# Mutating a nanobody against a Flavobacteriaceae STAS/SEC14 protein

The starting design was a 124-residue nanobody modelled against a STAS/SEC14 domain-containing protein from Flavobacteriaceae.

Target: MKKTLKLPVGTFYIYNDYLIVEANEGETVTVESNDILVDIADTYYSGKEFVYITNRINSYSVDPAVYSKTSLITNLVGFAVVATNYISLSNAEIEKLFLSKPFESFTELEKAISWAKSIIKQNNTNIKTSDF

Starting nanobody: QVQLVESVGGLVQPGDSLRLSCAASGPNFKELIIAWFRQVPGKEREFVSHILFGSLKKYADSVEGRFTISRDSAKRTVYLQMNTLAPEDTAAYYCAAQRDFYEFNSPPEEFDSWGQGTLVTVSS

Modelled complex:
Amino acid sequence: MKKTLKLPVGTFYIYNDYLIVEANEGETVTVESNDILVDIADTYYSGKEFVYITNRINSYSVDPAVYSKTSLITNLVGFAVVATNYISLSNAEIEKLFLSKPFESFTELEKAISWAKSIIKQNNTNIKTSDF
Amino acid sequence: QVQLVESVGGLVQPGDSLRLSCAASGPNFKELIIAWFRQVPGKEREFVSHILFGSLKKYADSVEGRFTISRDSAKRTVYLQMNTLAPEDTAAYYCAAQRDFYEFNSPPEEFDSWGQGTLVTVSS
Repeated sequence: MKKTLKLPVGTFYIYNDYLIVEANEGETVTVESNDILVDIADTYYSGKEFVYITNRINSYSVDPAVYSKTSLITNLVGFAVVATNYISLSNAEIEKLFLSKPFESFTELEKAISWAKSIIKQNNTNIKTSDF
Repeated sequence: QVQLVESVGGLVQPGDSLRLSCAASGPNFKELIIAWFRQVPGKEREFVSHILFGSLKKYADSVEGRFTISRDSAKRTVYLQMNTLAPEDTAAYYCAAQRDFYEFNSPPEEFDSWGQGTLVTVSS
């Protein structure tokens, strides 16, 4: 793990190839929250690809406008939702329709991390081939 | 090691605007919390505003709505736009930086680099 940031919207766990975010209870994820994700991508993942993992351990709401902006983050190559609540998992299936990136939901954080690593491994192989 | 240089302040009239800049040198500008504090002689430094990245901003209640903090990463500079200035805003203004933070809302003692300060005077 490279760094942990406790920000107003939630806690960000920054790893080499994936970012885990745990939003705070009662927060609303908005376009402003996406600006933070863009900043993280530019600051800690400059020149490399990463997977975003949201660990939904708290209740919060999402402004649907955010997904069109999240899709524009060029080094974001995967989006994972981790939840044990079936309502949250059902909502994630609807949210998947708004994001133009690979999107998967899981009930266990370890499986989301394994999926993130598999996406990064696949893309690294493709990037090496296409860079030259 | 981060080094910080504030722009020249000034003497202005109530209701005027003034923009301060804080130029940062040293490594990892993008990862810094950069803050503005102010101090009236004989009093403790007062938090004014801080910024992390380009989008995370906080303001003291006394300046919110009048002051705007912003960041230009290409120029390695943070700005404080001060509008609707009042005599109560007269102070030495300092920029400060913190590199190794866990939380965004850091107290002044956790800022490890400071500029030399610049005087802003709002006269009547």

Every structure here was predicted, and every binding outcome was inferred from those predictions rather than measured. Numbering is sequential along each chain.

The nanobody spanned a helix and a strand. In CDR1, Lys30 and Glu31 lay near the helix's Thr43. In CDR2, Phe53 rested on target Asp39, Ile40, Thr43 and Tyr44, Ser55 hydrogen-bonded to target Asp39, and Leu56 touched target Leu7, Pro8 and Ile36. CDR3 residues Phe101 to Phe104 followed the strand, with Tyr102 bonded backbone to backbone with target Lys6.

## 1. L52P and Y102S

Predicted binding after L52P and Y102S was weaker, so the starting design remained the reference. Ser102 kept the backbone bond to target Lys6 but lost the tyrosine's packing against Thr4 and Lys6. Pro52 gave up only a marginal contact with target Leu7, although proline may also have strained CDR2.

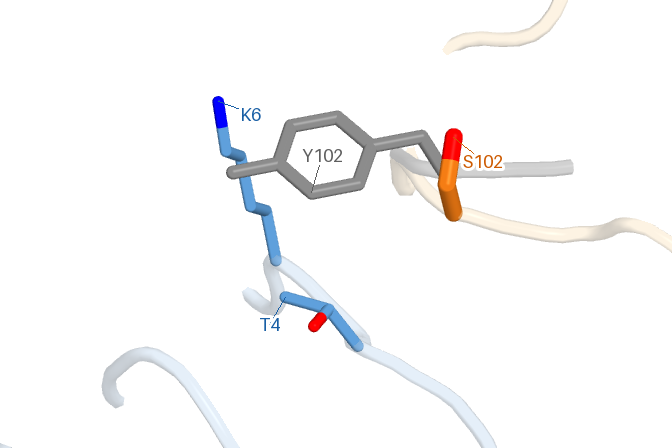
Y102S is shown beside target Thr4 and Lys6, with the old side chain gray, the new one orange and target residues blue. In every panel, a dashed line is a polar contact in that particular model; some don't hold up in repeat predictions, and the text doesn't count them.

## 2. L52Y, F53W and F101Q

Following L52Y, F53W and F101Q, modelled binding was greatly reduced. The mutant could not be placed reliably on the target, so no contacts explain the result. Larger rings may have crowded CDR2, and glutamine may have suited target Leu5 less well than phenylalanine.

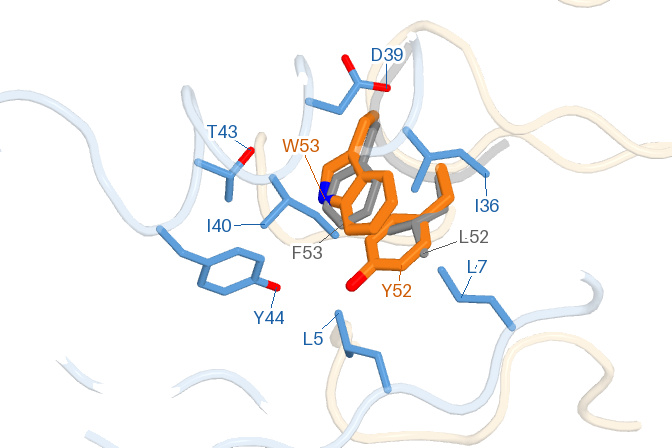
F53W and L52Y are shown with target Leu5, Leu7 and helix residues including Ile40 and Tyr44.

## 3. E31K and Y102T

Carrying E31K and Y102T, the nanobody improved in predicted binding and became the reference. Lys31 met target Thr43 and Tyr44 as glutamate had, but its positive charge plausibly better suited a helix bearing Asp39 and Asp42. Thr102 lost the ring's packing yet preserved the backbone bond to target Lys6. Binder Phe101 gained a backbone hydrogen bond to target Lys3, and Phe53 reached target Leu5.

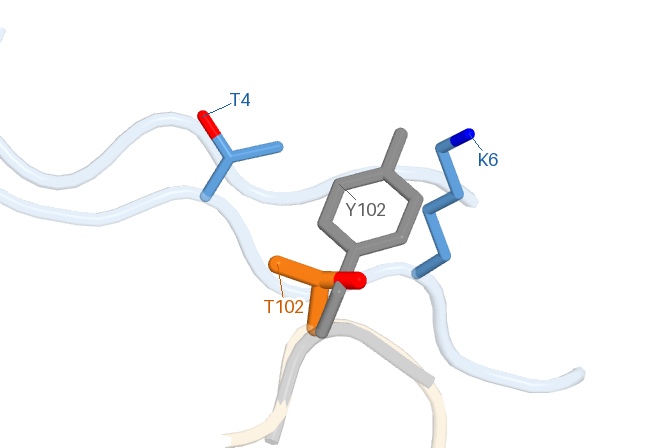
Y102T is shown beside target Thr4 and Lys6.

## 4. K31R and L56F

The K31R, L56F mutant showed a loss in computed affinity. Arg31 kept the lysine's partners, while Phe56 added target Ile36 to Leu7 and Pro8. These contacts do not explain the loss, though a rigid ring may have fitted less comfortably than leucine.

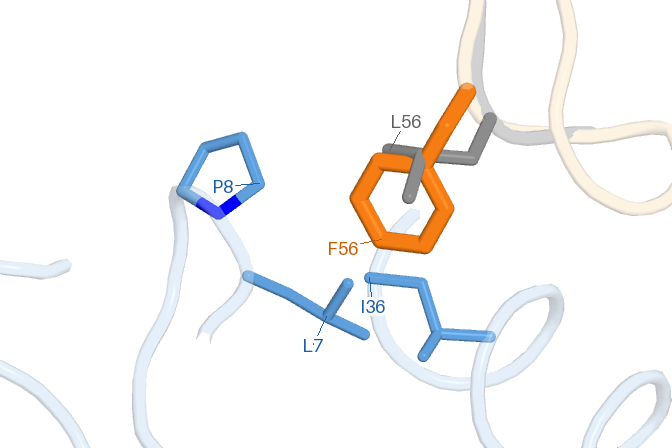
L56F is shown with target Leu7, Pro8 and Ile36.

## 5. G54K and E103D

Binding after G54K and E103D was predicted to be stronger, and this mutant became the reference. Gly54 had only grazed target Asp39, whereas Lys54 made a backbone hydrogen bond to it and brought positive charge near the acidic helix. The shorter Asp103 stayed against target Lys6. Its neighbour Phe104 gained a backbone bond to that lysine and contacts with target Leu7 and Pro8, suggesting closer strand pairing.

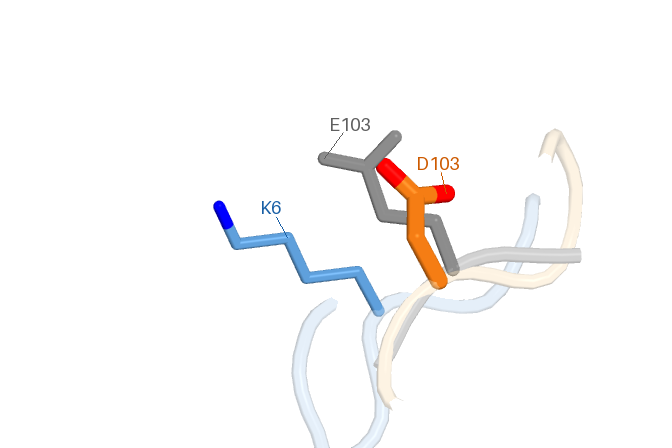
E103D is shown beside target Lys6.

## 6. F53L, L56G and D103S

Following F53L, L56G and D103S, predicted binding was sharply reduced. Leu53 no longer reached target Ile40 or Tyr44, Gly56 surrendered the packing against target Leu7, Pro8 and Ile36, and Ser103 scarcely met target Lys6. The lost hydrophobic contact probably outweighed a new salt bridge from binder Asp100 to target Lys3.

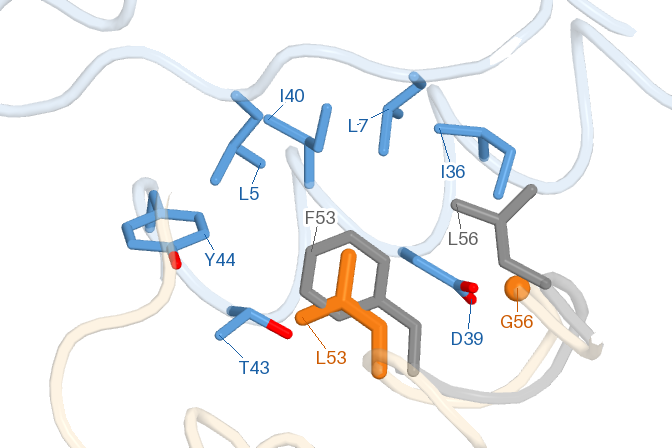
F53L and L56G are shown with target residues including Leu7, Ile36, Ile40 and Tyr44.

## 7. D100E and D103Y

Carrying D100E and D103Y, the nanobody was essentially unchanged in modelled binding, and the reference stood. Glu100 lost a faint contact with target Lys3, while Tyr103 lay against target Lys6 as aspartate had. New packing around target Leu5 may have offset the loss of binder Phe104's backbone bond.

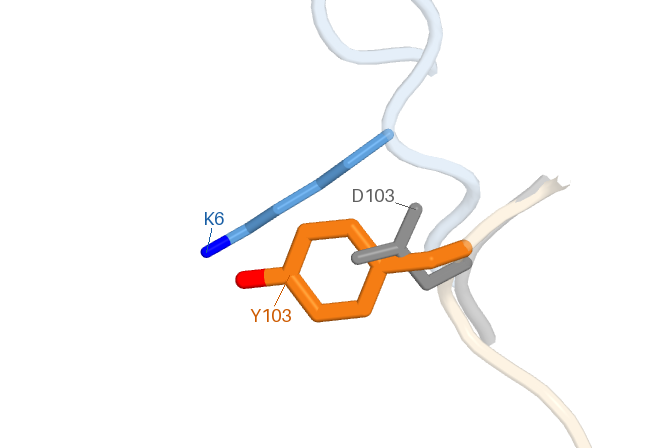
D103Y is shown beside target Lys6.

## 8. L56I and T102G

The L56I, T102G mutant registered a loss in predicted affinity. Ile56 retained leucine's partners and Gly102 retained the backbone bond to target Lys6, although a salt bridge between binder Lys30 and target Asp42 disappeared. Glycine's flexibility or isoleucine's different shape could have been responsible.

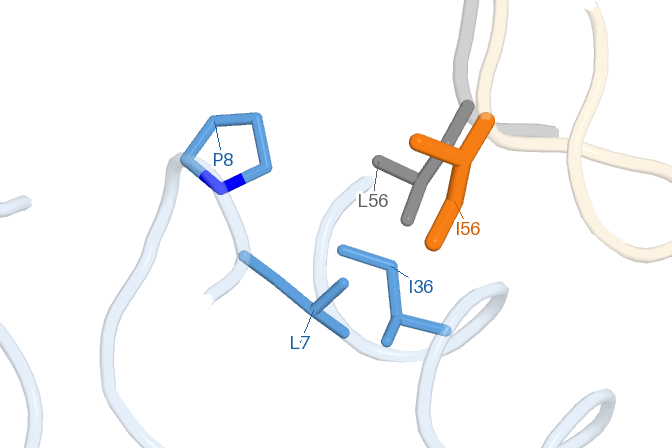
L56I is shown with target Leu7, Pro8 and Ile36.

## 9. D100T and T102V

Computed binding after D100T and T102V was weaker. Thr100 lost only a glancing contact with target Lys3, and Val102 still bonded to the backbone of target Lys6, so the contacts explain little. The aspartate's charge or the hydroxyl of Thr102 may have been useful beside this lysine-rich strand.

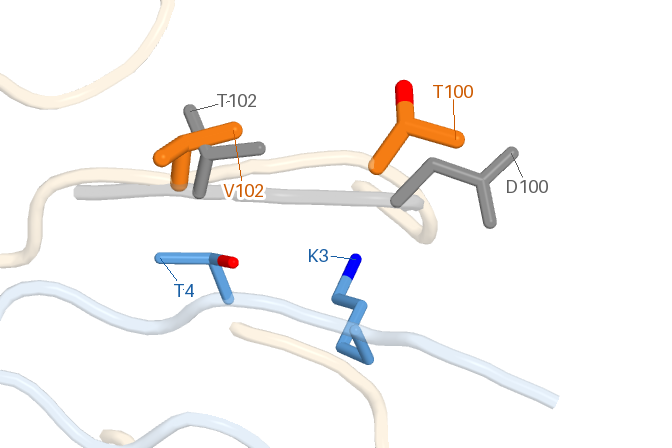
T102V and D100T are shown with target Lys3 and Thr4.

## 10. D100N, T102E and D103P

Following D100N, T102E and D103P, expected binding fell steeply. Glu102 touched target Thr4 but lost the backbone bond to Lys6, Pro103 made no lasting contact, and binder Phe101 lost its bond to target Lys3. Proline restricts backbone geometry and may have disrupted the strand pairing.

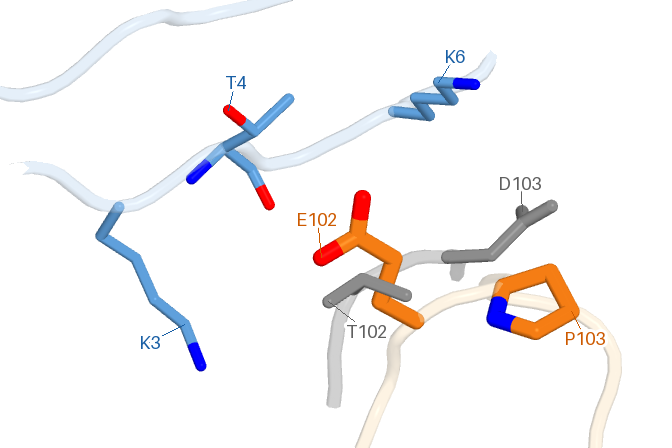
T102E and D103P are shown with target Lys3, Thr4 and Lys6.

## 11. L52W and K54Y

Carrying L52W and K54Y, the nanobody was impaired in predicted binding relative to the reference. Trp52 settled against target Leu7, which leucine had only brushed, and Tyr54 kept the backbone bond to target Asp39. Since contacts were preserved, the cost may have come from added bulk or the missing positive charge.

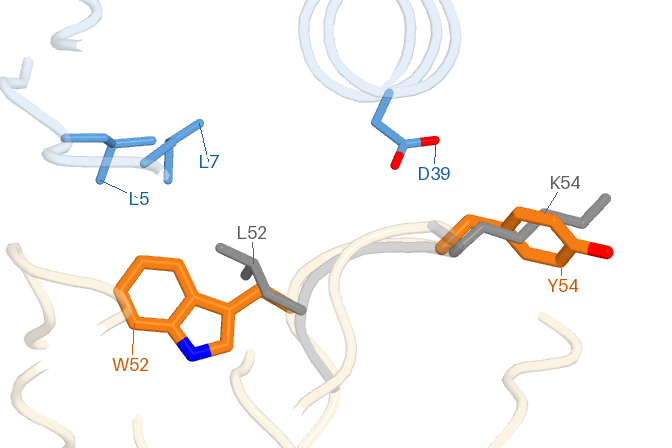
L52W and K54Y are shown with target Leu5, Leu7 and Asp39.

## 12. K31E and K54G

The K31E, K54G mutant showed a loss in modelled affinity. Both mutations restored starting residues: Glu31 kept target Tyr44 but lost Thr43, and Gly54 lost the bond to target Asp39. At least one of the two lysines therefore appeared to contribute, consistent with attraction to the acidic helix.

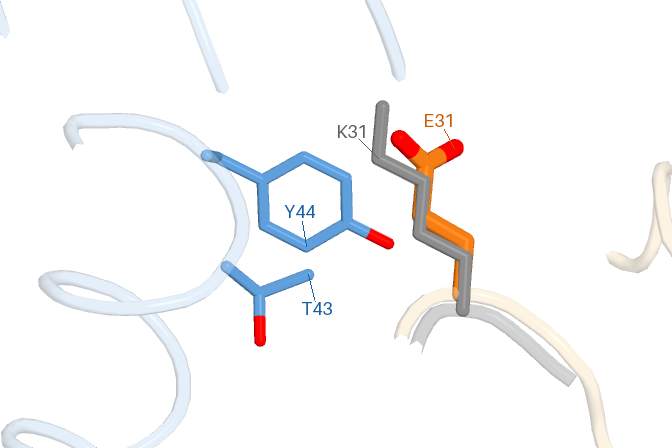
K31E is shown with target Thr43 and Tyr44.

## 13. S55R and F101G

Predicted binding after S55R and F101G was far weaker. Arg55 exchanged serine's hydrogen bonds to target Asp39 for a salt bridge and leaned on target Asp35. Gly101 lost both the backbone bond to target Lys3 and the packing against Leu5. The new charge pair apparently could not replace these interactions.

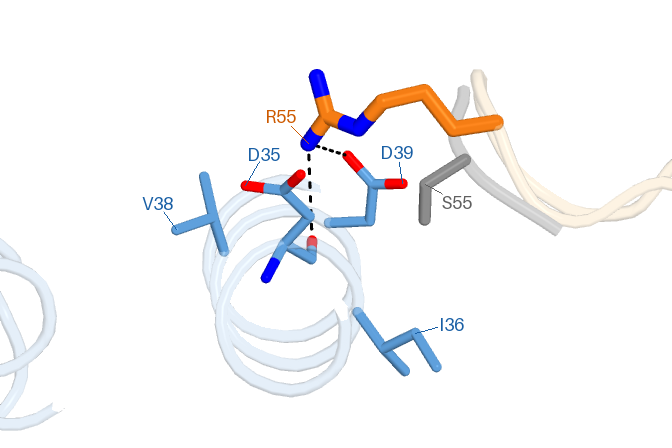
S55R is shown with target Asp35, Ile36, Val38 and Asp39.

## 14. K54R, L56Y and T102V

Following K54R, L56Y and T102V, computed binding was greatly reduced. Arg54 formed a salt bridge with target Asp39, but the backbone bonds from binder positions 54 and 55 to that residue vanished. Tyr56 and Val102 kept their predecessors' contacts, while binder Phe104 left target Leu7. The larger side chains may have displaced CDR2.

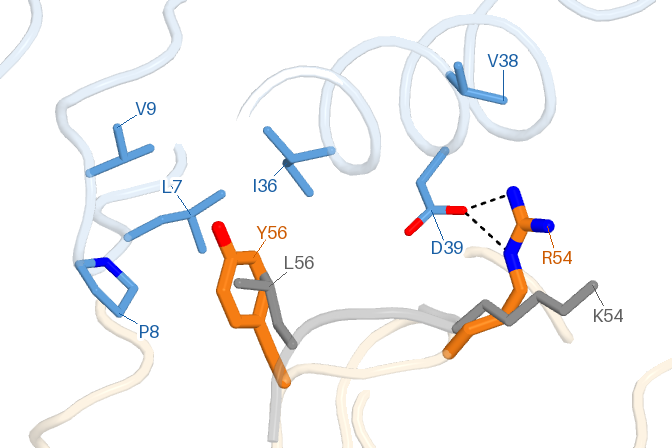
L56Y and K54R are shown with target residues including Leu7, Pro8, Ile36 and Asp39.

## 15. L56V, F101Y and P108E

Carrying L56V, F101Y and P108E, the nanobody improved in predicted binding and became the reference. Val56 released target Pro8 but held Leu7 and Ile36. Tyr101 kept phenylalanine's contacts and added packing against target Lys3, while position 108 had no stable contact before or after. Binder Leu52 and Phe53 now met target Leu5, and Thr102 met target Thr4. This suggested a snugger fit, though no single mutation could be credited.

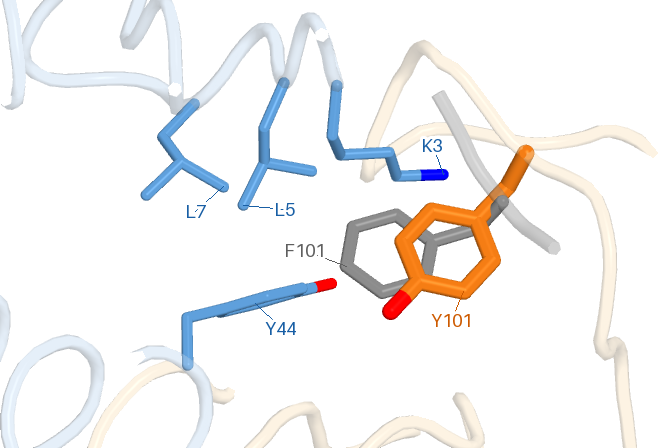
F101Y is shown with target Lys3, Leu5, Leu7 and Tyr44.

## What the predictions favored

Mutant 15 was the best design overall, with predicted binding far stronger than at the start. It carried E31K, G54K, L56V, F101Y, Y102T, E103D and P108E.

Final nanobody: QVQLVESVGGLVQPGDSLRLSCAASGPNFKKLIIAWFRQVPGKEREFVSHILFKSVKKYADSVEGRFTISRDSAKRTVYLQMNTLAPEDTAAYYCAAQRDYTDFNSPEEEFDSWGQGTLVTVSS

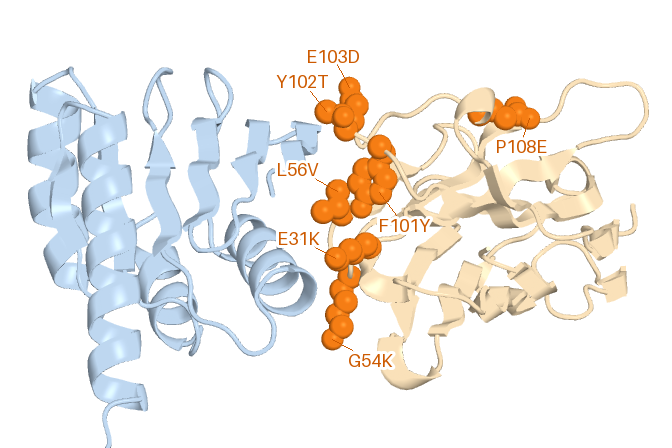
The final complex is shown with the target pale blue, the nanobody pale orange and its mutated side chains as orange spheres.

Because mutations always came in groups, preferences at individual positions remain inferences. Against the target's acidic helix, the predictions favored lysines at binder positions 31 and 54, phenylalanine at 53 to cover target Ile40 and Tyr44, and serine at 55 to hydrogen-bond with target Asp39. A modest aliphatic residue at 56, valine or leucine, suited the space between helix and strand.

Along the target's strand, they favored backbone pairing by binder residues 101 to 104, with an aromatic ring at 101, threonine at 102 and a side chain at 103, such as aspartate, that could lie against target Lys6. They argued against proline at 52 or 103, glycine at 56, 101 or 102, large rings at 52 or 56, and trading the hydrogen bonds to target Asp39 for an arginine salt bridge.